Fitting a minibinder to a Gemmatimonas globin

A surface that mixes oily side chains with charged groups and exposed backbone poses a chemical problem: a binder must cover the nonpolar parts without stranding polar atoms away from water. This site on a globin domain-containing protein from Gemmatimonas was such a surface, and its partner was a 74-residue minibinder.

Target sequence: MNLSAERIIRESWATLVPMRALAAQLFYTRLFEIDPSAKLLFDGKPMYVQHEKFLQTIDTLVQMLDYPPQIIEELQALSRRHVGYGVVVAHYETVGAALLWALEQGLGDQWNADVKRAWTELYLFISGVMTRTASTS

Starting binder sequence: SRALRLSILRFIAAFRRVIRRIERRRGIRISTIERNRILGAVEERVRERNGGDEEKELDFEEAEVEALAEEELQ

Structure prediction before any mutation:
């Protein structure tokens, strides 16, 4: 990922953090609308815990944009947990759609073609690593 | 749920209308970071009034959002 895309991701994420609870709700409500079966993965857990996990995961990945080996290690660990919960490869496409939608709603007039391109590139990198890890497990 | 998602979108739309109204009235421009800080603070207060249940629809009046946003700008 080039420096321009990295800067765009860091800046857009920084503007979203103050409304992070709404961002998480937008993401999870959209995800469960697209794929209700994903909700079964969280049975017995309060949703505010899942919202905090979502926020922590994104924040960690954004902080690691300069350190690709650390991003890969974190994503491999995340993928192993998802395989243990029965998450299949098809879910990553749905997660991407929900993430981009939530970012669009939360960023409002700050959402533009450059922001969309940067986040799409990051997500394709993330999903590629997670999909490869899930297949080798 | 769909109802929760729609209530969140209605809340954000109402908040953005409120911010535009405040900017016109005060002759100021609120930065995106500050606008989103106020949005988060107002949402938290509305949710606490509703008992804090993150799975229930946001129940609010636009006048309430405006009063809370004005307080956050103080």
């Amino acid at each position: 990922m080039n420096l321009s895309a990295e800067r765009i991701i860091r800046e857009s994420w920084a503007t979203l953090v103050p409304m992070r609870a709404l961002a998480a709700q937008l993401f999870y409500t959209r995800l469960f609308e697209i794929d209700p079966s994903a909700k079964l993965l969280f049975d017995g857990k309060p949703m505010y815990v899942q919202h905090e996990k979502f926020l922590q995961t994104i924040d960690t990945l954004v902080q690691m944009l300069d350190y690709p080996p650390q991003i890969i290690e974190e994503l491999q660990a995340l993928s192993r947990r998802h395989v243990g919960y029965g998450v299949v490869v098809a879910h990553y496409e749905t997660v991407g759609a929900a993430l981009l939608w939530a970012l669009e709603q939360g960023l409002g007039d700050q959402w533009n073609a450059d922001v969309k391109r940067a986040w799409t590139e990051l997500y394709l990198f993330i999903s590629g690593v997670m999909t490869r890890t899930a297949s080798t497990s | 749920s769909r109802a929760l998602r729609l209530s969140i979108l209605r809340f954000i739309a109402a908040f953005r209308r409120v911010i535009r109204r405040i900017e016109r009235r005060r002759g100021i421009r609120i930065s995106t970071i500050e606008r989103n800080r106020i949005l988060g603070a107002v949402e938290e207060r509305v949710r606490e009034r509703n008992g804090g249940d993150e799975e229930k629809e946001l129940d609010f009046e636009e006048a309430e959002v405006e009063a809370l946003a004005e307080e956050e700008l103080q």

All structures and changes in binding were computed, not measured. Each candidate carried one replacement in the binder and was compared with the reference, the best design up to that point.

The first candidate, R5->K, changed an arginine in the binder's first helix that lay against target T29, E33 and W101, formed a salt bridge with E33 and sat near the like-charged target R30. Its predicted interface was about as good as the reference's. Lysine kept all these contacts, suggesting that either long, positive side chain could serve.

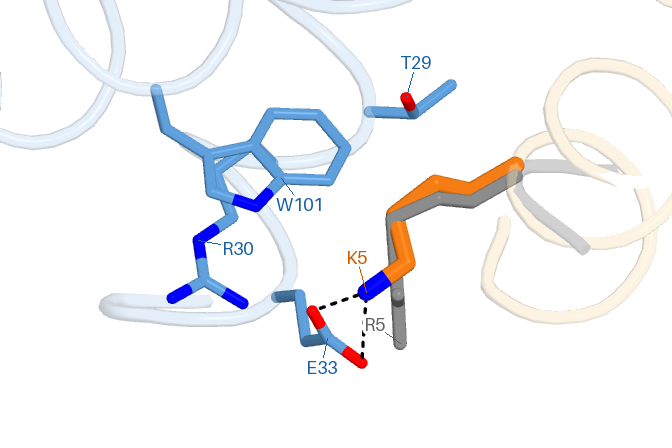
Binder R5->K, with the old side chain in gray, the new one in orange, and target T29, R30, E33 and W101 in blue. Each close-up shows one of several predicted models, with close polar atoms joined by dashes; the discussion ignores those that don't recur across predictions.

Further along that helix, I12->S replaced an isoleucine resting on target L26. The computed verdict was a large loss. The candidate could not be placed reliably on the target, probably because small, polar serine could not cover the leucine as isoleucine had.

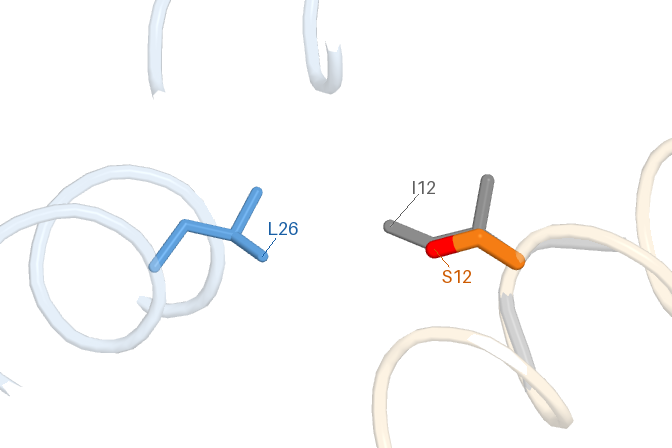
Binder I12->S, overlaid on the reference pose, with target L26.

In the second helix, N36->Y replaced an asparagine that hydrogen-bonded to the backbone of target T15 and touched target M19. The binder was then predicted to bind far more loosely. No dependable pose emerged, but a bulky ring may have been unable to fit where the short amide approached the backbone.

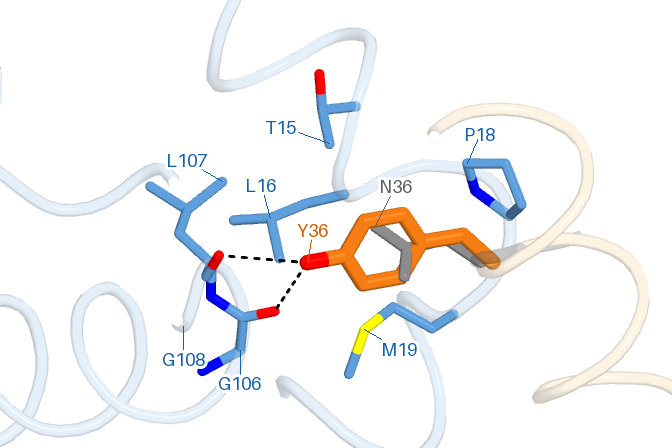
Binder N36->Y near target T15, M19 and G106.

R16->H altered a first-helix arginine that hydrogen-bonded to the backbone of target Q105. Predicted affinity fell sharply. The new contacts were uncertain, though histidine, shorter and mostly uncharged, plausibly could not reach the same carbonyl.

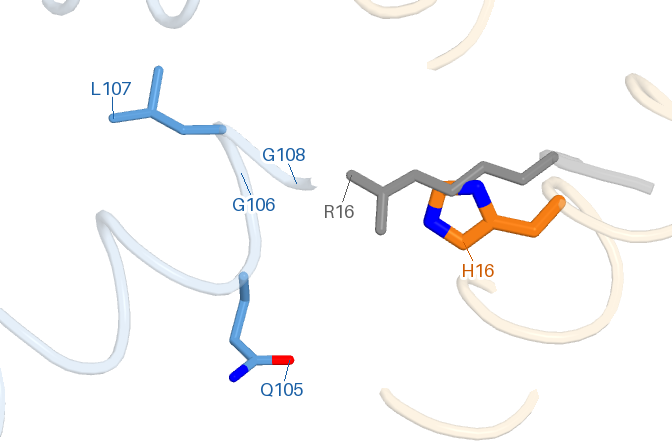
Binder R16->H beside target Q105 through G108.

E54->D shortened a binder loop residue that touched target Y48, hydrogen-bonded to target H51 and used its own backbone to bond with target Q25. Binding was expected to stay level with the reference. Only the backbone bond survived, which suggested that the other two contacts added little.

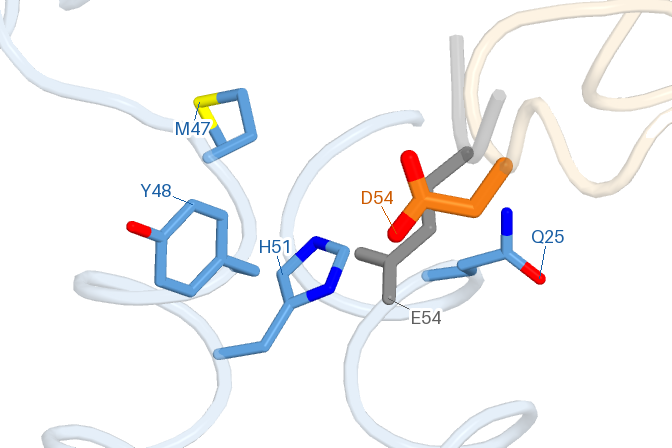
Binder E54->D with target Q25, Y48 and H51.

G40->W put tryptophan in place of a second-helix glycine that only grazed target P18 and M19. In the model, this candidate performed far worse than the reference. It had no convincing bound arrangement, and the likely explanation was too little room for so large a side chain.

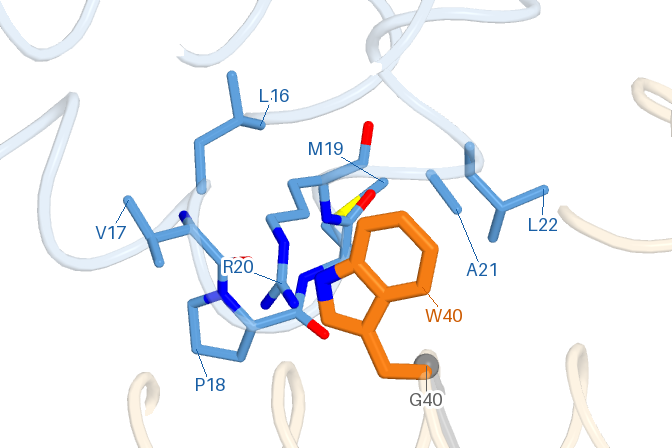
Binder G40->W, overlaid on the reference pose, near target P18 and M19.

In the same helix, R37->P replaced an arginine that made only glancing contact with target P18. The predicted interface was much poorer than the reference's. The pose was unresolved, and so faint a contact hardly explained the loss. Proline lacks a backbone amide hydrogen and may have distorted the helix from within.

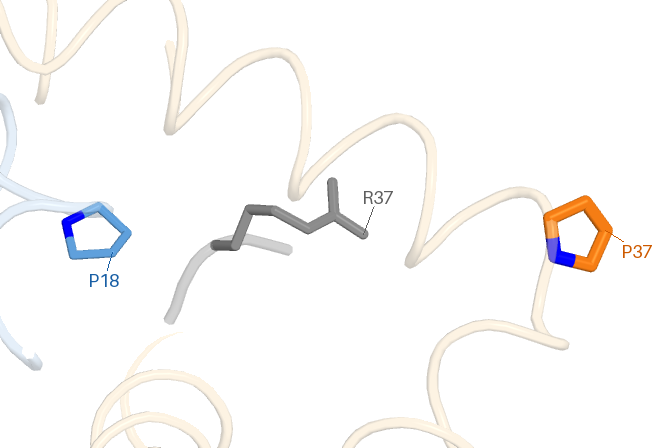
Binder R37->P, overlaid on the reference pose, with target P18.

N36->R placed a long, charged side chain where asparagine had met target M19 and the backbone of target T15. The prediction was a heavy loss. No trustworthy placement was found. Like tyrosine, arginine may have been too large for a spot suited to a compact amide.

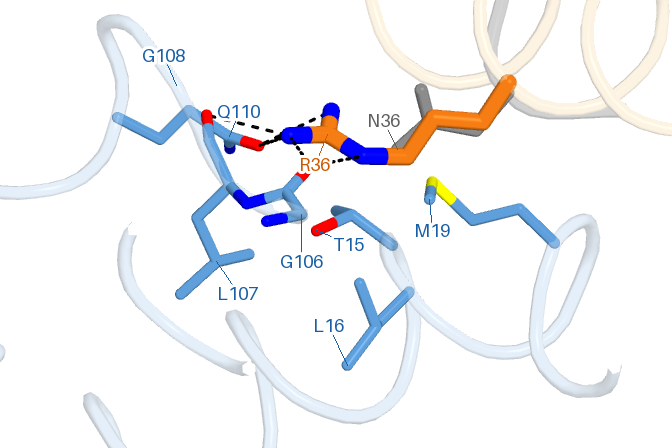
Binder N36->R near target T15, M19, G106 and L107.

R16->N exchanged the arginine bonded to the backbone of target Q105 for a small, neutral amide. Afterward the binder was expected to bind more loosely. Its pose was again uncertain. The penalty was milder than with histidine, but both results pointed to a need for arginine's reach or charge.

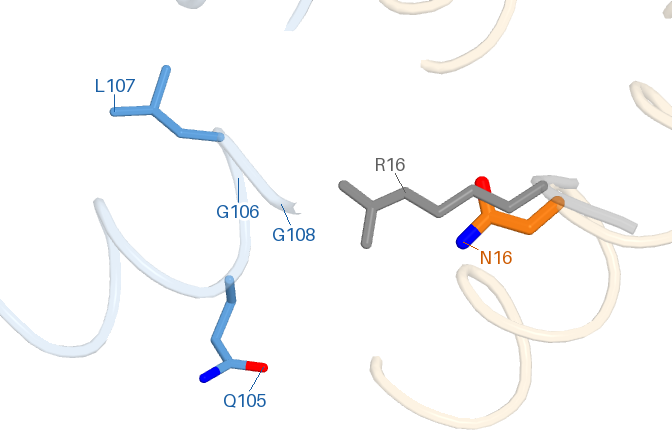
Binder R16->N beside target Q105 through G108.

E43->A trimmed a second-helix glutamate that lay against target L22. Predicted affinity went up, and this candidate became the reference. Alanine still touched L22, so the benefit probably came from removing a charge beside a hydrophobic side chain, perhaps helped by alanine's preference for helices.

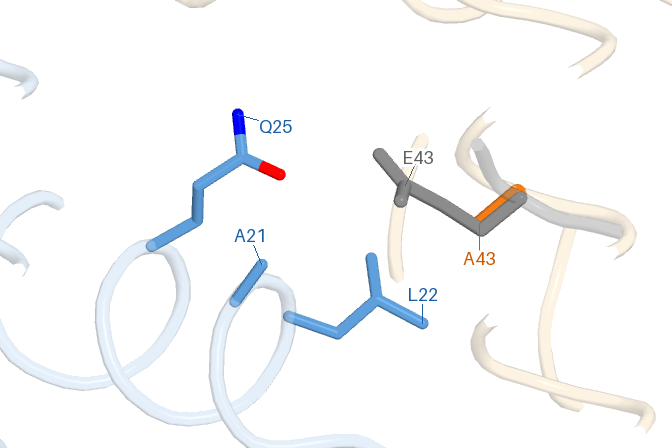
Binder E43->A with target A21, L22 and Q25.

I33->V removed one carbon from a second-helix isoleucine in contact with target T15. Binding was expected to hold steady, and the reference was unchanged. Valine maintained the contact, so the extra carbon seemed dispensable.

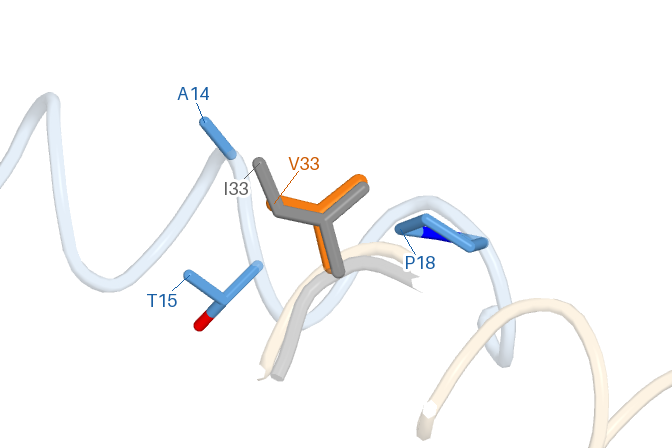
Binder I33->V with target A14, T15 and P18.

N36->R was next tried on the reference carrying A43, where the asparagine still bonded to the backbone of target T15 and touched target M19. The modelled candidate fared far worse than the reference. Arginine hydrogen-bonded to target T15 and the backbones of target G106 and L107, and lay against T15, M19 and L107. However, the original bond to the T15 backbone was gone, and binder T32 lost contact with target Q110. A longer list of contacts apparently did not make up for asparagine's fit.

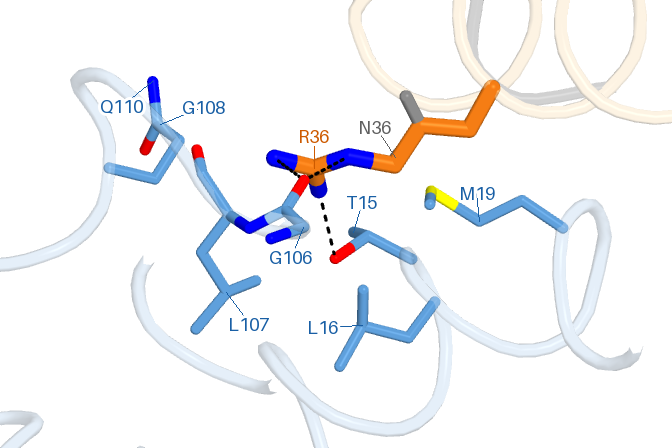
Binder N36->R with target T15, M19, G106, L107 and Q110.

Near the start of the first helix, L4->D replaced a leucine that leaned on target T29. The interface was predicted to be worse than the reference's. Aspartate scarcely reached T29, probably because it had too little hydrocarbon to lie against the threonine.

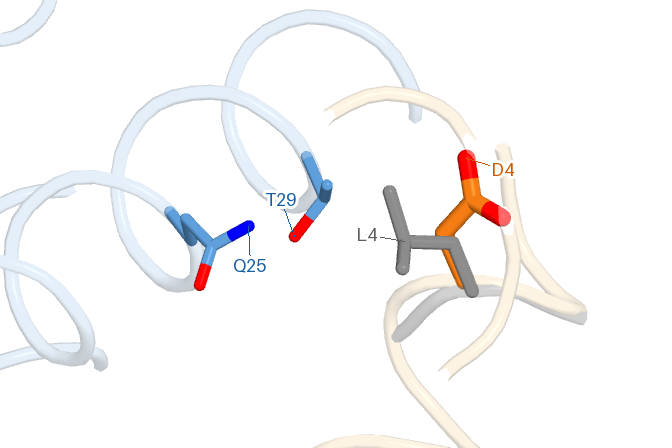
Binder L4->D with target Q25 and T29.

One turn along, I8->L moved the branch point of a side chain nestled against target Q25 and L26. The computed verdict was a gain, and L8 joined A43 in the reference. Leucine touched the same two residues, while binder A43 lost contact with target L22. The contacts did not explain the gain, though leucine may have suited the helix or the surface shape better.

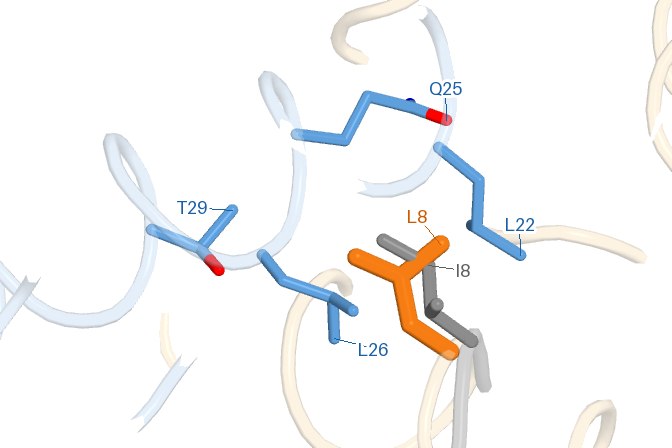
Binder I8->L with target L22, Q25, L26 and T29.

T32->P changed a threonine at the beginning of the second helix that touched target T15 and Q110. The binder was predicted to bind more tightly, and the replacement was carried forward. Proline kept only the Q110 contact, but binder L8 now reached target L22, and binder R16 and N36 both gained hydrogen bonds to the backbone of target G106. Proline is often comfortable in a helix's first turn, and its rigidity may have improved how the binder sat.

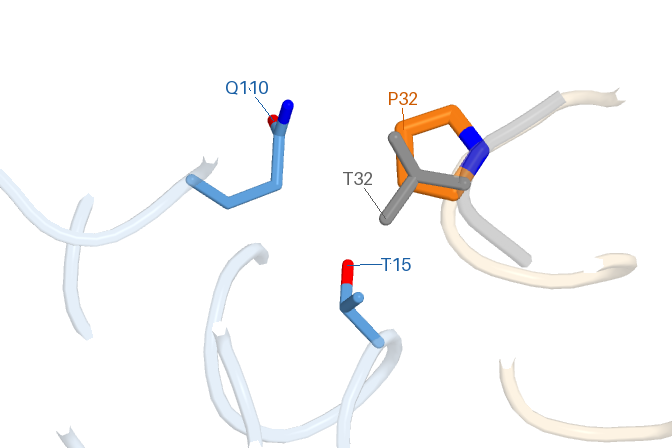
Binder T32->P with target T15 and Q110.

In the binder's loop, E55->N replaced a glutamate lying against target M47. Predicted affinity stayed about the same, so the reference stood. Asparagine only brushed the methionine, implying that this contact mattered little.

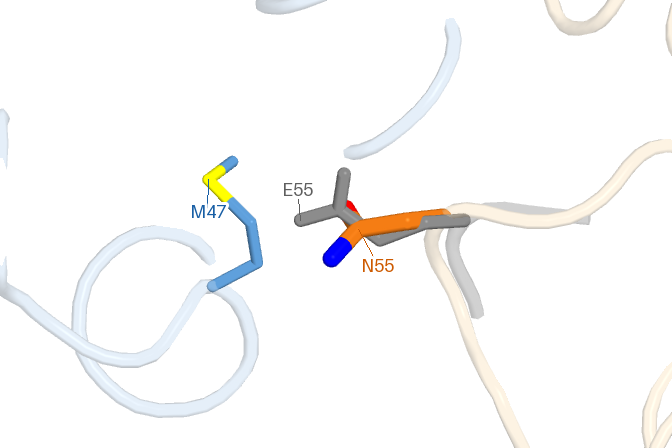
Binder E55->N with target M47.

L4->K put a positive side chain in place of the leucine on target T29. Binding was expected to match the reference, which was retained. Lysine kept the contact, although binder E54 lost its backbone bond to target Q25. Unlike aspartate, lysine has a long hydrocarbon stem that could presumably stand in for leucine.

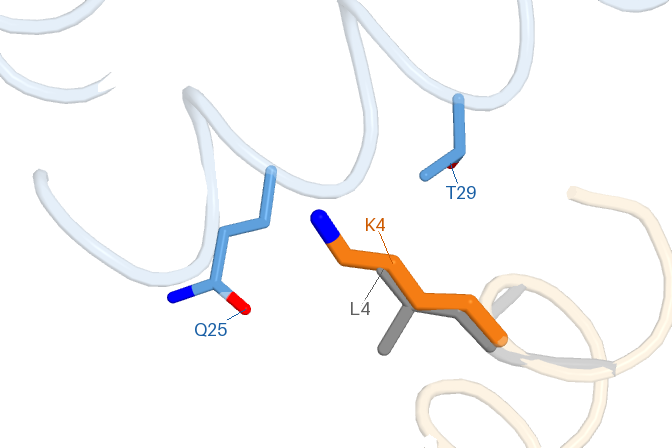
Binder L4->K with target Q25 and T29.

E54->L replaced the loop glutamate, which in this reference bonded through its backbone to target Q25 and both touched and hydrogen-bonded to target H51. The candidate was predicted to perform on par with the reference and was not adopted. Leucine kept the backbone bond and lay against target Q25, Y48 and H51, while binder E55 gained a salt bridge to target K39. These additions may have offset the lost hydrogen bond, or this loop may simply have contributed little.

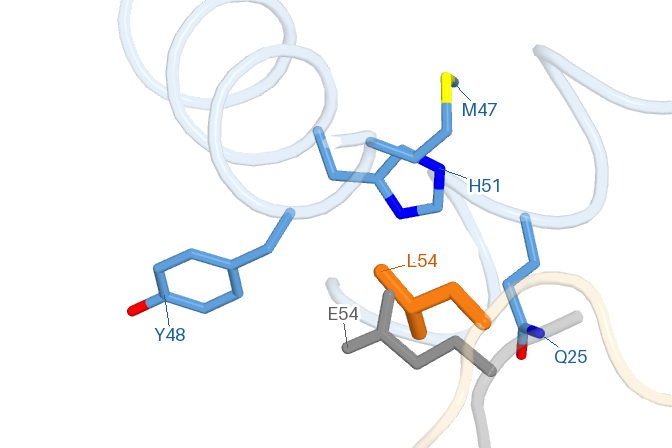
Binder E54->L with target Q25, Y48 and H51.

The best design overall combined E43->A, I8->L and T32->P. It was predicted to bind far better than the starting design, and its interface was modelled with confidence.

Final binder sequence: SRALRLSLLRFIAAFRRVIRRIERRRGIRISPIERNRILGAVAERVRERNGGDEEKELDFEEAEVEALAEEELQ

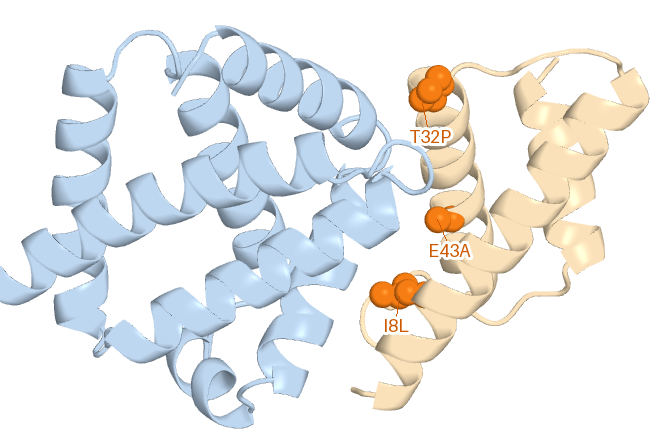
The whole final complex, with the target in pale blue, the binder in pale orange and the side chains from I8->L, T32->P and E43->A as orange spheres.

Taken together, the predictions favored a hydrophobic center over target L22 and L26, with leucine at binder position 8, isoleucine at 12 and alanine rather than glutamate nearby at 43. Binder L9 and L39 extended that surface, and binder R35 and R47 added polar contacts, but these four were never varied. Hydrogen bonds to the target's backbone appeared to call for particular side chains: a long arginine at binder position 16 for target Q105 and G106, and a compact asparagine at 36 for target T15 and G106. Proline was favored at 32, where the second helix began.

Elsewhere on the binder the predictions were more permissive, accepting leucine or lysine at 4, arginine or lysine at 5, isoleucine or valine at 33, and every replacement tried at 54 and 55. They argued against aspartate at 4, serine at 12, shorter side chains at 16, bulky ones at 36 or 40, and proline within the helix at 37.